Designing a minibinder against UPF0311 protein SAMN05443637_111169 from Actinomycetes

Target sequence: MTPATTTMASPAPLEGTDLEYLCAIEAHFGDVVTAPTPTGTRMLFPVTHGSVTGPRLAGRIVPGSIDWVTVGADGVGRIDVHALVETQDGARIELTATGRAVLGERTTAFLAGEEVLGRDAYLRISPLFQTSDARYAWLNEIVAVARCDLSPARIRYQVSRVR

Starting binder sequence: NDEAREFLRELLERLEDGEMSYDEAVEEVEKSGFSPREKSKILQALYIFYYIFNPGFRRRRRR

Folding the sequences together gives this model.
């Protein structure tokens, strides 16, 4: 018996993730609230107002929406967004997101009120949408990603759906 | 407020460099001429910096 000389070739790379621009979101924060938790100190960023702008989705962020950020002992901010979007044509769309904020050496500038750009620090979120409005039901079927620009006063990000 | 932001930036830098203790920074804020609302925001930023983002690192940093 002669073993077949079959070398396993390195797997070809999978096709890359393809992204399509969906909308831009800007949310403005009120006063930050902090609370200790067993997993770290939580910072709560209540949204006072905000906008959603895009070719298929446009509206505002309803007050009562909030971004939670929990910073662990490792200095990593763990983002958890709970927001409601009211579209220009009256639909209500739930927006949730998880993400990571790693400010590193930009922490003092951020705390002093400066905006940190997502090209200069790792500031990434994964938005999900949910709605019972038939006009926007296609949002229930997508996952998305965004790079964020962040200051203590606001967050801005462009949402791209994963094709 | 530009004045409050620059004041806070200077305090954060002195804390980071080990040139000022946390208690000293709080005292500087309390005796400043800023409004109570401005002081509250500055104090919150100091707390977040010192206790949340890496207090041991900041105390040990020296030039």
């Amino acid at each position: 018996m002669t073993p077949a000389t079959t070398t396993m070739a390195s797997p070809a790379p999978l096709e890359g993730t393809d992204l399509e621009y969906l909308c831009a979101i800007e949310a403005h924060f009120g006063d930050v609230v902090t609370a200790p938790t067993p997993t770290g100190t939580r910072m709560l960023f209540p949204v006072t107002h905000g906008s959603v702008t895009g070719p298929r989705l446009a509206g505002r962020i309803v007050p009562g929406s909030i971004d939670w950020v929990t910073v662990g002992a490792d200095g990593v901010g763990r983002i958890d967004v709970h927001a409601l979007v009211e579209t220009q044509d009256g639909a209500r769309i739930e927006l949730t997101a998880t993400g990571r904020a790693v400010l590193g050496e930009r922490t003092t500038a951020f705390l002093a009120g400066e905006e940190v750009l997502g090209r200069d620090a790792y500031l990434r979120i994964s938005p999900l949408f949910q709605t019972s409005d038939a006009r926007y039901a296609w949002l229930n079927e997508i996952v998305a990603v965004a790079r964020c620009d962040l200051s203590p006063a606001r967050i801005r990000y462009q949402v791209s759906r994963v094709r | 407020n530009d004045e409050a932001r620059e004041f806070l930036r200077e305090l954060l830098e002195r804390l980071e460099d080990g040139e000022m203790s946390y208690d000293e920074a709080v005292e500087e804020v309390e005796k400043s001429g800023f409004s109570p609302r401005e002081k509250s925001k500055i104090l919150q930023a100091l707390y977040i910096f010192y206790y949340i983002f890496n207090p041991g690192f900041r105390r040990r940093r020296r030039r």

All structures and effects on binding described here were computed rather than measured, and rest on how a structure prediction model judged each interface.

1. With L8→T in the binder's first helix and I52→V in its third, predicted affinity rose, and the variant became the running best. The starting design had no reliable placement on the target. Now T8 rested against target A112, and V52 against target T41 and V71. Smaller side chains may have allowed a closer approach, although neither edit was tested alone.

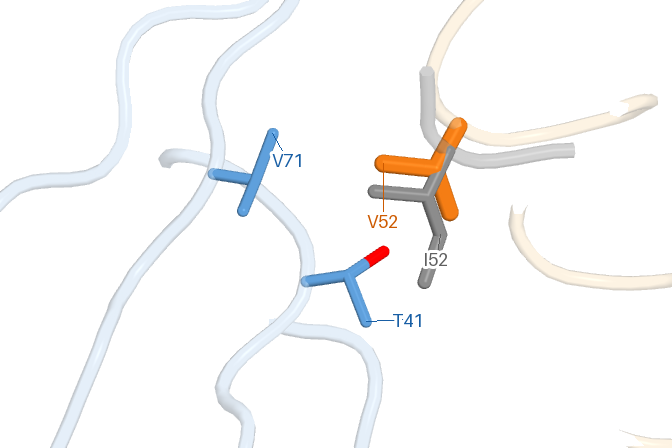
The I52→V edit beside target T41 and V71, with the old side chain gray, the new one orange and target residues blue. Throughout, dashed lines are the polar contacts of just the one model drawn; only those that persist from model to model count as bonds in the text.

2. R9→H, in the first helix, scored above the running best and was kept. Arginine had touched target A112 and formed a salt bridge with E114. Histidine gave up the bridge but hydrogen-bonded to target T108 and lay against T108, A109 and A112, while binder E13 also gained a hydrogen bond to T108. A compact polar ring apparently suited this helical surface better than a long charged chain.

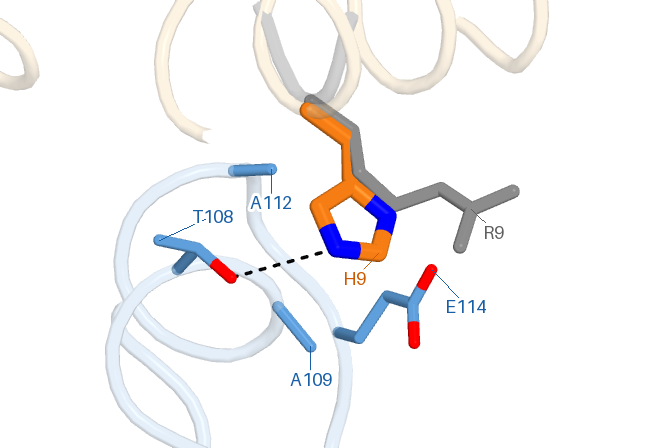
R9→H with target T108, A109, A112 and E114.

3. N54→D left predicted affinity essentially unchanged and was not kept. The third-helix asparagine had only grazed target A73, and aspartate made no lasting contact, so little seemed to depend on this position.

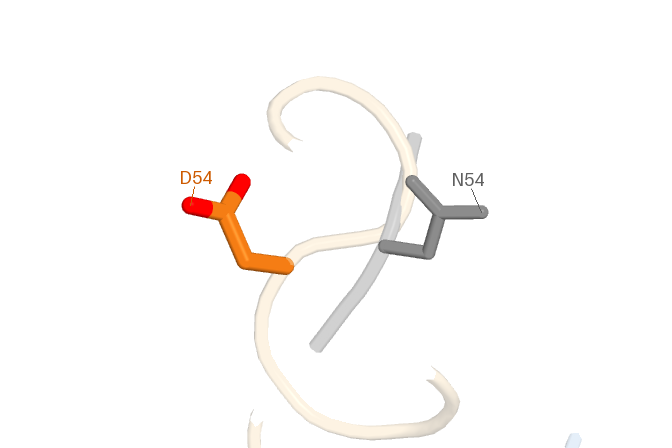
N54→D, with no target residue near enough to be drawn.

4. Predicted affinity fell with R5→K, E16→D and F53→H, and the edits were discarded. Binder F53 had lain against target V71, T107 and L111, whereas the more polar histidine retained only T107. K5 merely brushed target A112 and G113, where arginine had packed against both and E114. Position 16 stayed marginal, so lost packing at 53 or 5 was the likelier cause.

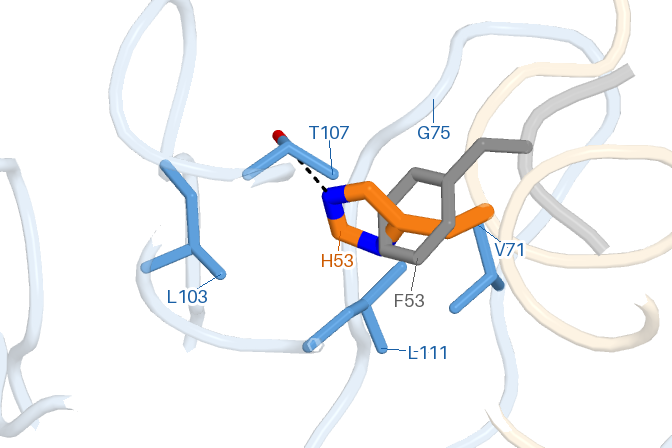
F53→H with target V71, G75, L103, T107 and L111.

5. The third-helix pair F53→L and G56→F scored level with the running best, which stood. Leucine held target V71 and L111 but lost T107, while F56 added contacts with target V71, G72, A73 and G75. Either a gain offset a loss, or neither edit mattered much.

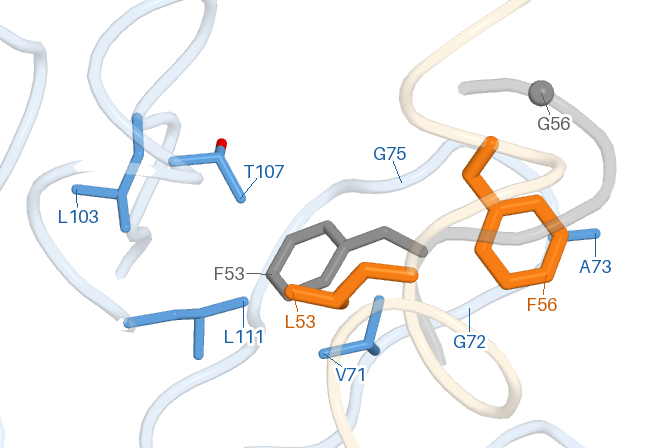
F53→L and G56→F with target V71, G72, A73, G75, L103, T107 and L111.

6. H9→V with L12→Q lowered predicted affinity sharply and was rejected. The binder could no longer be placed with confidence. Valine could not supply histidine's hydrogen bond to target T108, and glutamine put a polar group where leucine had covered target T108, L111 and A112. Either change could have loosened the first helix.

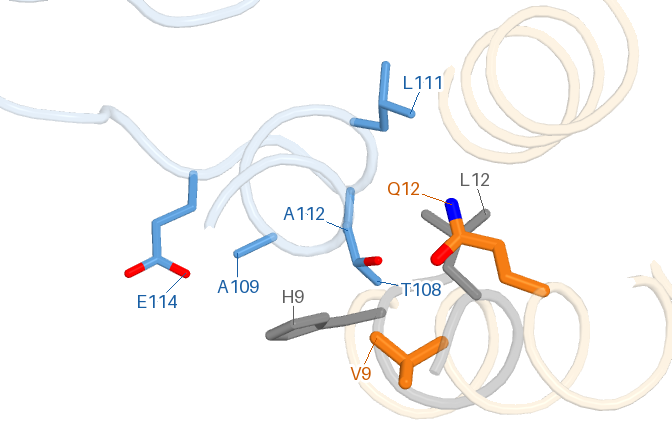
H9→V and L12→Q with target T108, A109, L111, A112 and E114.

7. A variant carrying R5→I, E13→P, K41→N and I48→L scored far below the running best and was dropped. No dependable pose remained. Proline removed the E13 hydrogen bond to target T108 and may have distorted the first helix. The edits also altered R5, which lay along target A112 to E114, and I48, which sat against target T34, M43 and L111, so no single cause could be assigned.

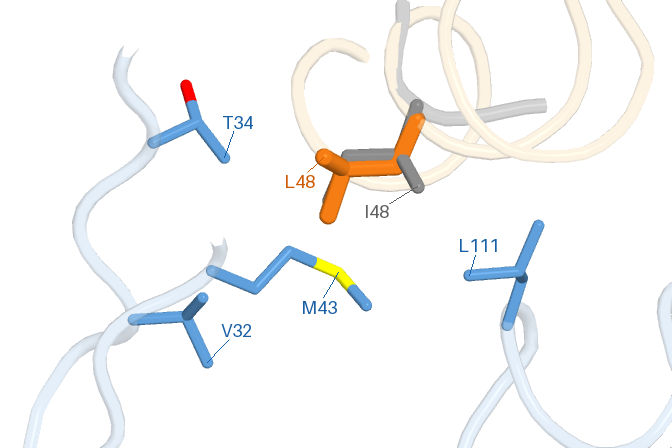
I48→L near target V32, T34, M43 and L111, with the variant laid onto the earlier design's pose.

8. Y47→F made no appreciable difference to predicted affinity and was set aside. Both rings only skimmed target T34 from the third helix, suggesting that the hydroxyl contributed little. Binder Q44 gained packing against target V32, without evident benefit.

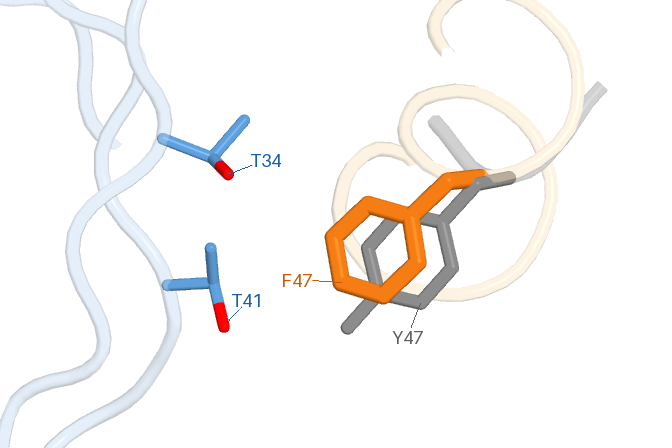
Y47→F with target T34 and T41.

9. Predicted affinity fell steeply with R5→E, Q44→H and A45→E, none of which was retained. The pose became uncertain. Binder Q44 had hydrogen-bonded to the backbone of target V32, and A45 had fitted against target L111. Glutamate at 45 probably crowded a charge against that leucine, while glutamate at 5 may have been repelled by target E114.

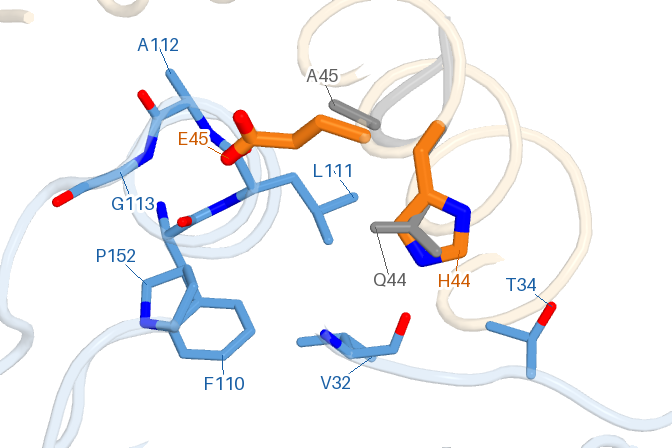
Q44→H and A45→E near target V32, T34, F110, L111, A112, G113 and P152, with the variant laid onto the earlier design's pose.

10. G18→E, in a binder loop, and P55→D, in the third helix, raised predicted affinity and were carried forward. Neither new residue touched the target consistently, and proline had only brushed target A73, so the contacts did not explain the gain. Removing a proline may have steadied the helix.

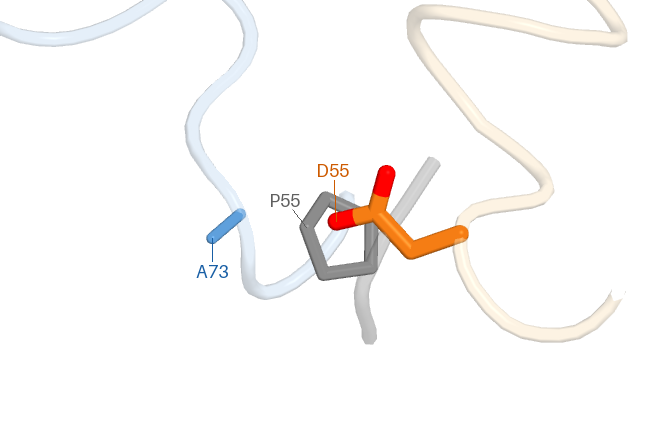
P55→D with target A73.

11. Together, E13→H, E16→K and Q44→A scored below the running best and were not adopted. K16 formed a salt bridge with target E105, and position 13 only grazed target T108 before and after. Alanine at 44, however, lost the hydrogen bond to the target V32 backbone, a loss that may have outweighed the new bridge.

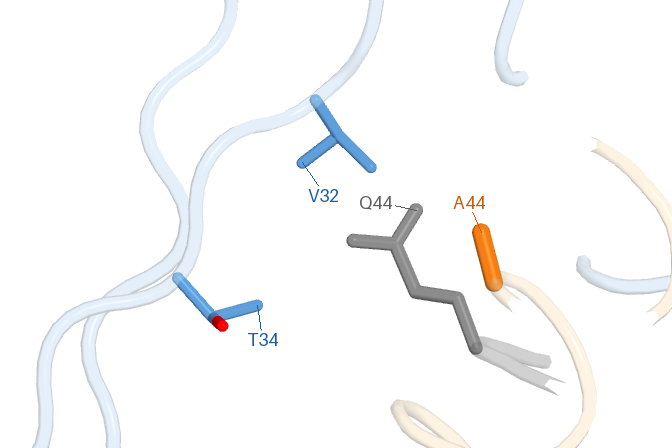
Q44→A with target V32 and T34.

12. Q44→K alone left predicted affinity about where it was, and the running best kept its glutamine. Lysine preserved the hydrogen bond to the target V32 backbone and also leaned on that residue, while binder E13 settled against target T108. Either long hydrogen-bond donor seemed to serve at 44.

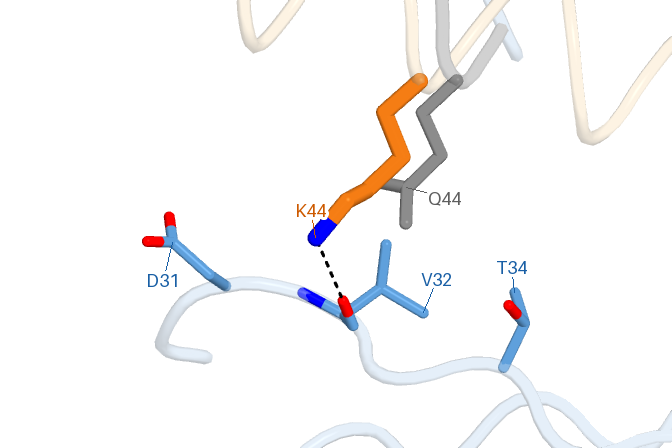
Q44→K with target D31, V32 and T34.

13. I48→A and F49→M, both in the third helix, caused a large fall in predicted affinity and were discarded. Alanine still reached target L111 but lost T34 and M43, whereas methionine kept phenylalanine's contacts with target T108 and L111. Binder H9 also lost its hydrogen bond to T108, although Y47 moved against target T34. A gap left at 48 was a plausible, unproven cause.

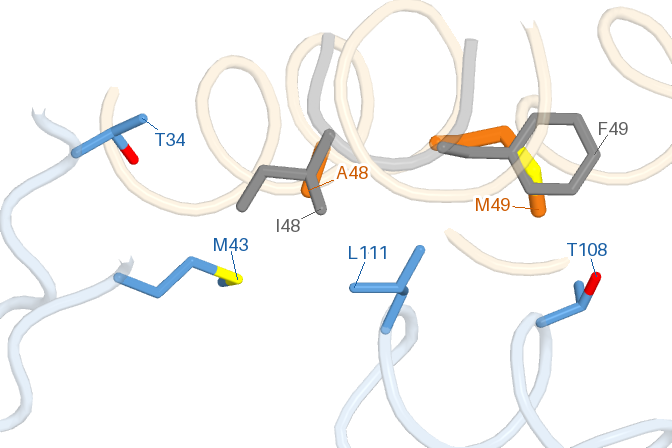
I48→A and F49→M with target T34, M43, T108 and L111.

14. The combination of V52→T and F53→K scored well below the running best and was also rejected. Threonine, similar in shape to valine, still met target T41 and V71. Lysine lost all of phenylalanine's packing on target V71, T107 and L111. As with the earlier histidine, a polar residue at 53 appeared ill suited to this largely hydrophobic patch.

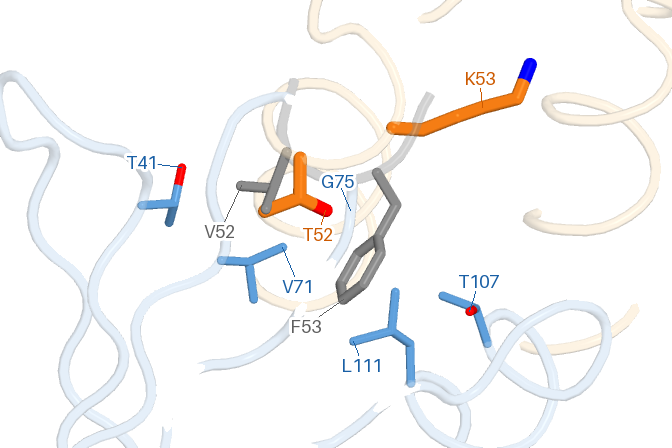
F53→K and V52→T with target T41, V71, G75, T107 and L111.

15. With R5→Y and I48→Q, predicted affinity fell a long way, and the running best stood. The model found no trustworthy pose. Arginine had touched target A112, and isoleucine had lain against target T34, M43 and L111, where an amide would probably be poorly accommodated. Every replacement of I48, even leucine, had come in a much poorer variant, though always with other edits.

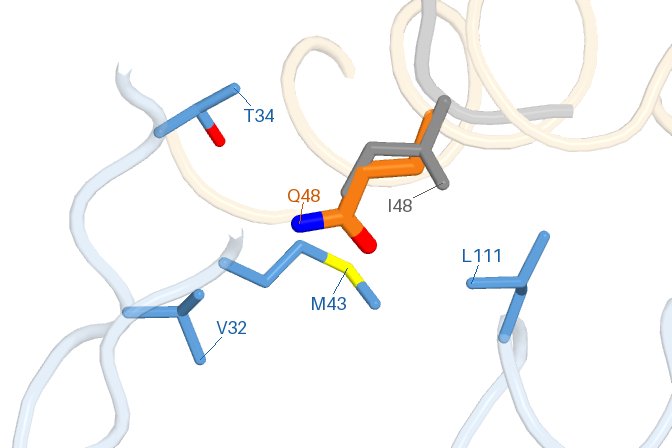
I48→Q with target V32, T34, M43 and L111.

16. E30→R, G56→A and F57→L lifted predicted affinity and entered the running best. Position 30, in the second helix, stayed clear of the target. Where glycine and phenylalanine had made no stable contact, A56 met target D74 and L57 met target G104 and T107. Binder R59 also hydrogen-bonded to the target A73 backbone. Alanine favors helices more than glycine does, and may have helped the third helix extend the interface.

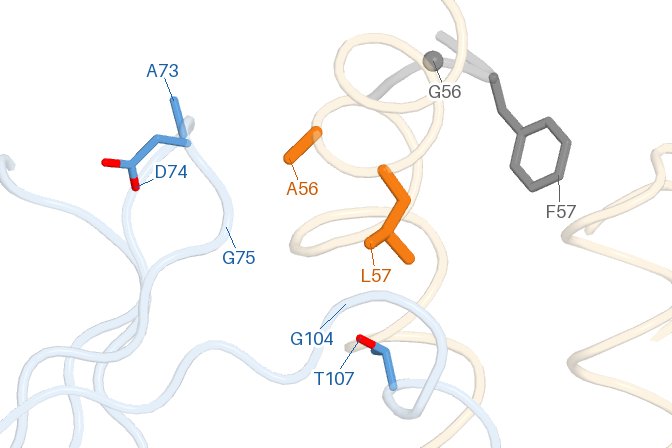
G56→A and F57→L with target A73, D74, G75, G104 and T107, with the old binder laid onto the new pose.

17. E16→V, S40→A and R59→A scored above the running best and were retained. None of the new residues held a target contact, and the bond from 59 to target A73 disappeared. Elsewhere, binder E13, F49 and F53 gained packing on target T108, T107 and M43, respectively. Binder H9 and L12 left target A112, and R37 lost its salt bridge with target D31. The benefit may have come indirectly, through a shift in how the helices sat.

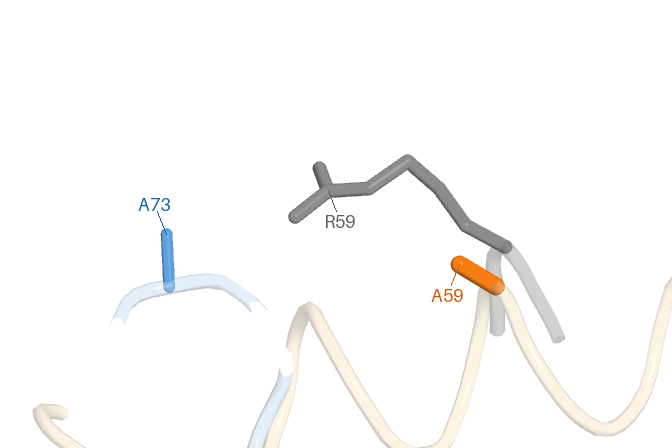
R59→A with target A73.

18. Predicted affinity rose with A4→R, Q44→K, Y47→S and F49→L, and all were kept. K44 maintained the backbone hydrogen bond to target V32 and added packing there, although this edit alone had earlier been neutral. L49 kept target L111 but released T107 and T108, and binder A45 gained contact with L111. R4 only grazed target A112, S47 made no lasting contact, and binder R5 left target E114. The contacts did not single out a responsible edit.

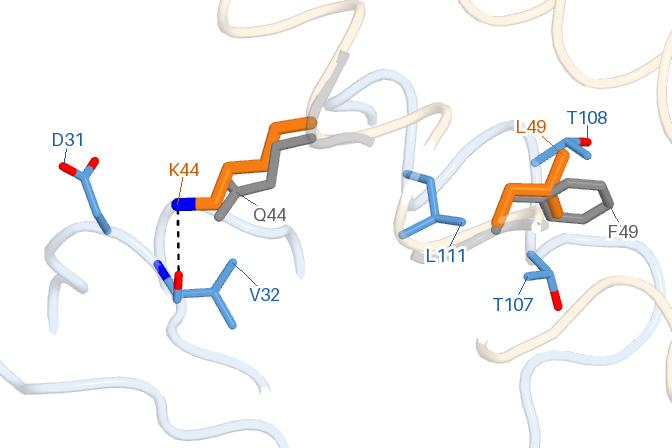
F49→L and Q44→K with target D31, V32, T107, T108 and L111.

Variant 18 was the best design overall, scoring far above the start with a confidently predicted interface.

Final binder sequence: NDERREFTHELLERLVDEEMSYDEAVEEVRKSGFSPREKAKILKALSILYYVFNDALRARRRR

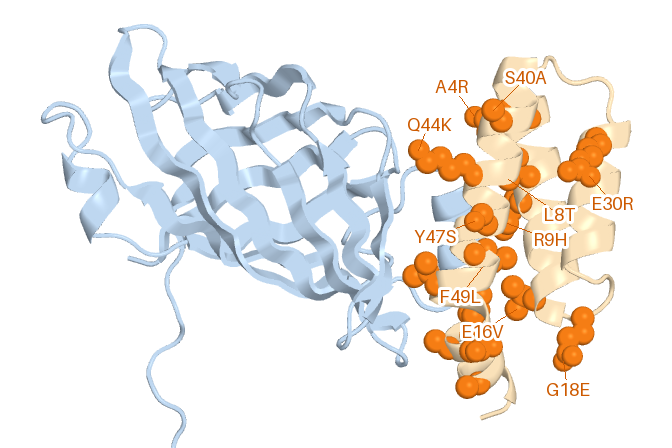
The whole final complex, with the target pale blue, the binder pale orange and side chains that differ from the start as orange spheres.

The predictions favor a binder whose third helix lays hydrophobic side chains over target L111, M43 and V71. This means a small alanine at 45, isoleucine at 48, leucine or phenylalanine at 49, valine at 52 and phenylalanine at 53, where leucine was tolerated alongside G56→F. At one end of this patch, glutamine or lysine at 44 bonds to the target V32 backbone. At the other, binder A56 meets target D74, L57 and R60 meet target E105 and G104, and R61 forms a salt bridge with E105.

From the first helix, the predictions favor compact polar contacts with the target helix. Binder H9 had the clearest support, as the only edit that improved the prediction on its own. It shares hydrogen bonding to target T108 with binder E13, while binder L12 covers T108 and L111, T8 rests on A112, and R5 on G113.

Although mostly tested in combination, the changes to avoid appear to be polar or charged residues at binder positions 12, 45, 48 and 53, a smaller side chain at 48, proline within the helices, and loss of the hydrogen-bond donors at 9 and 44. Exposed salt bridges were a poor guide to predicted affinity, since two were lost in variants that improved and another was gained in one that declined.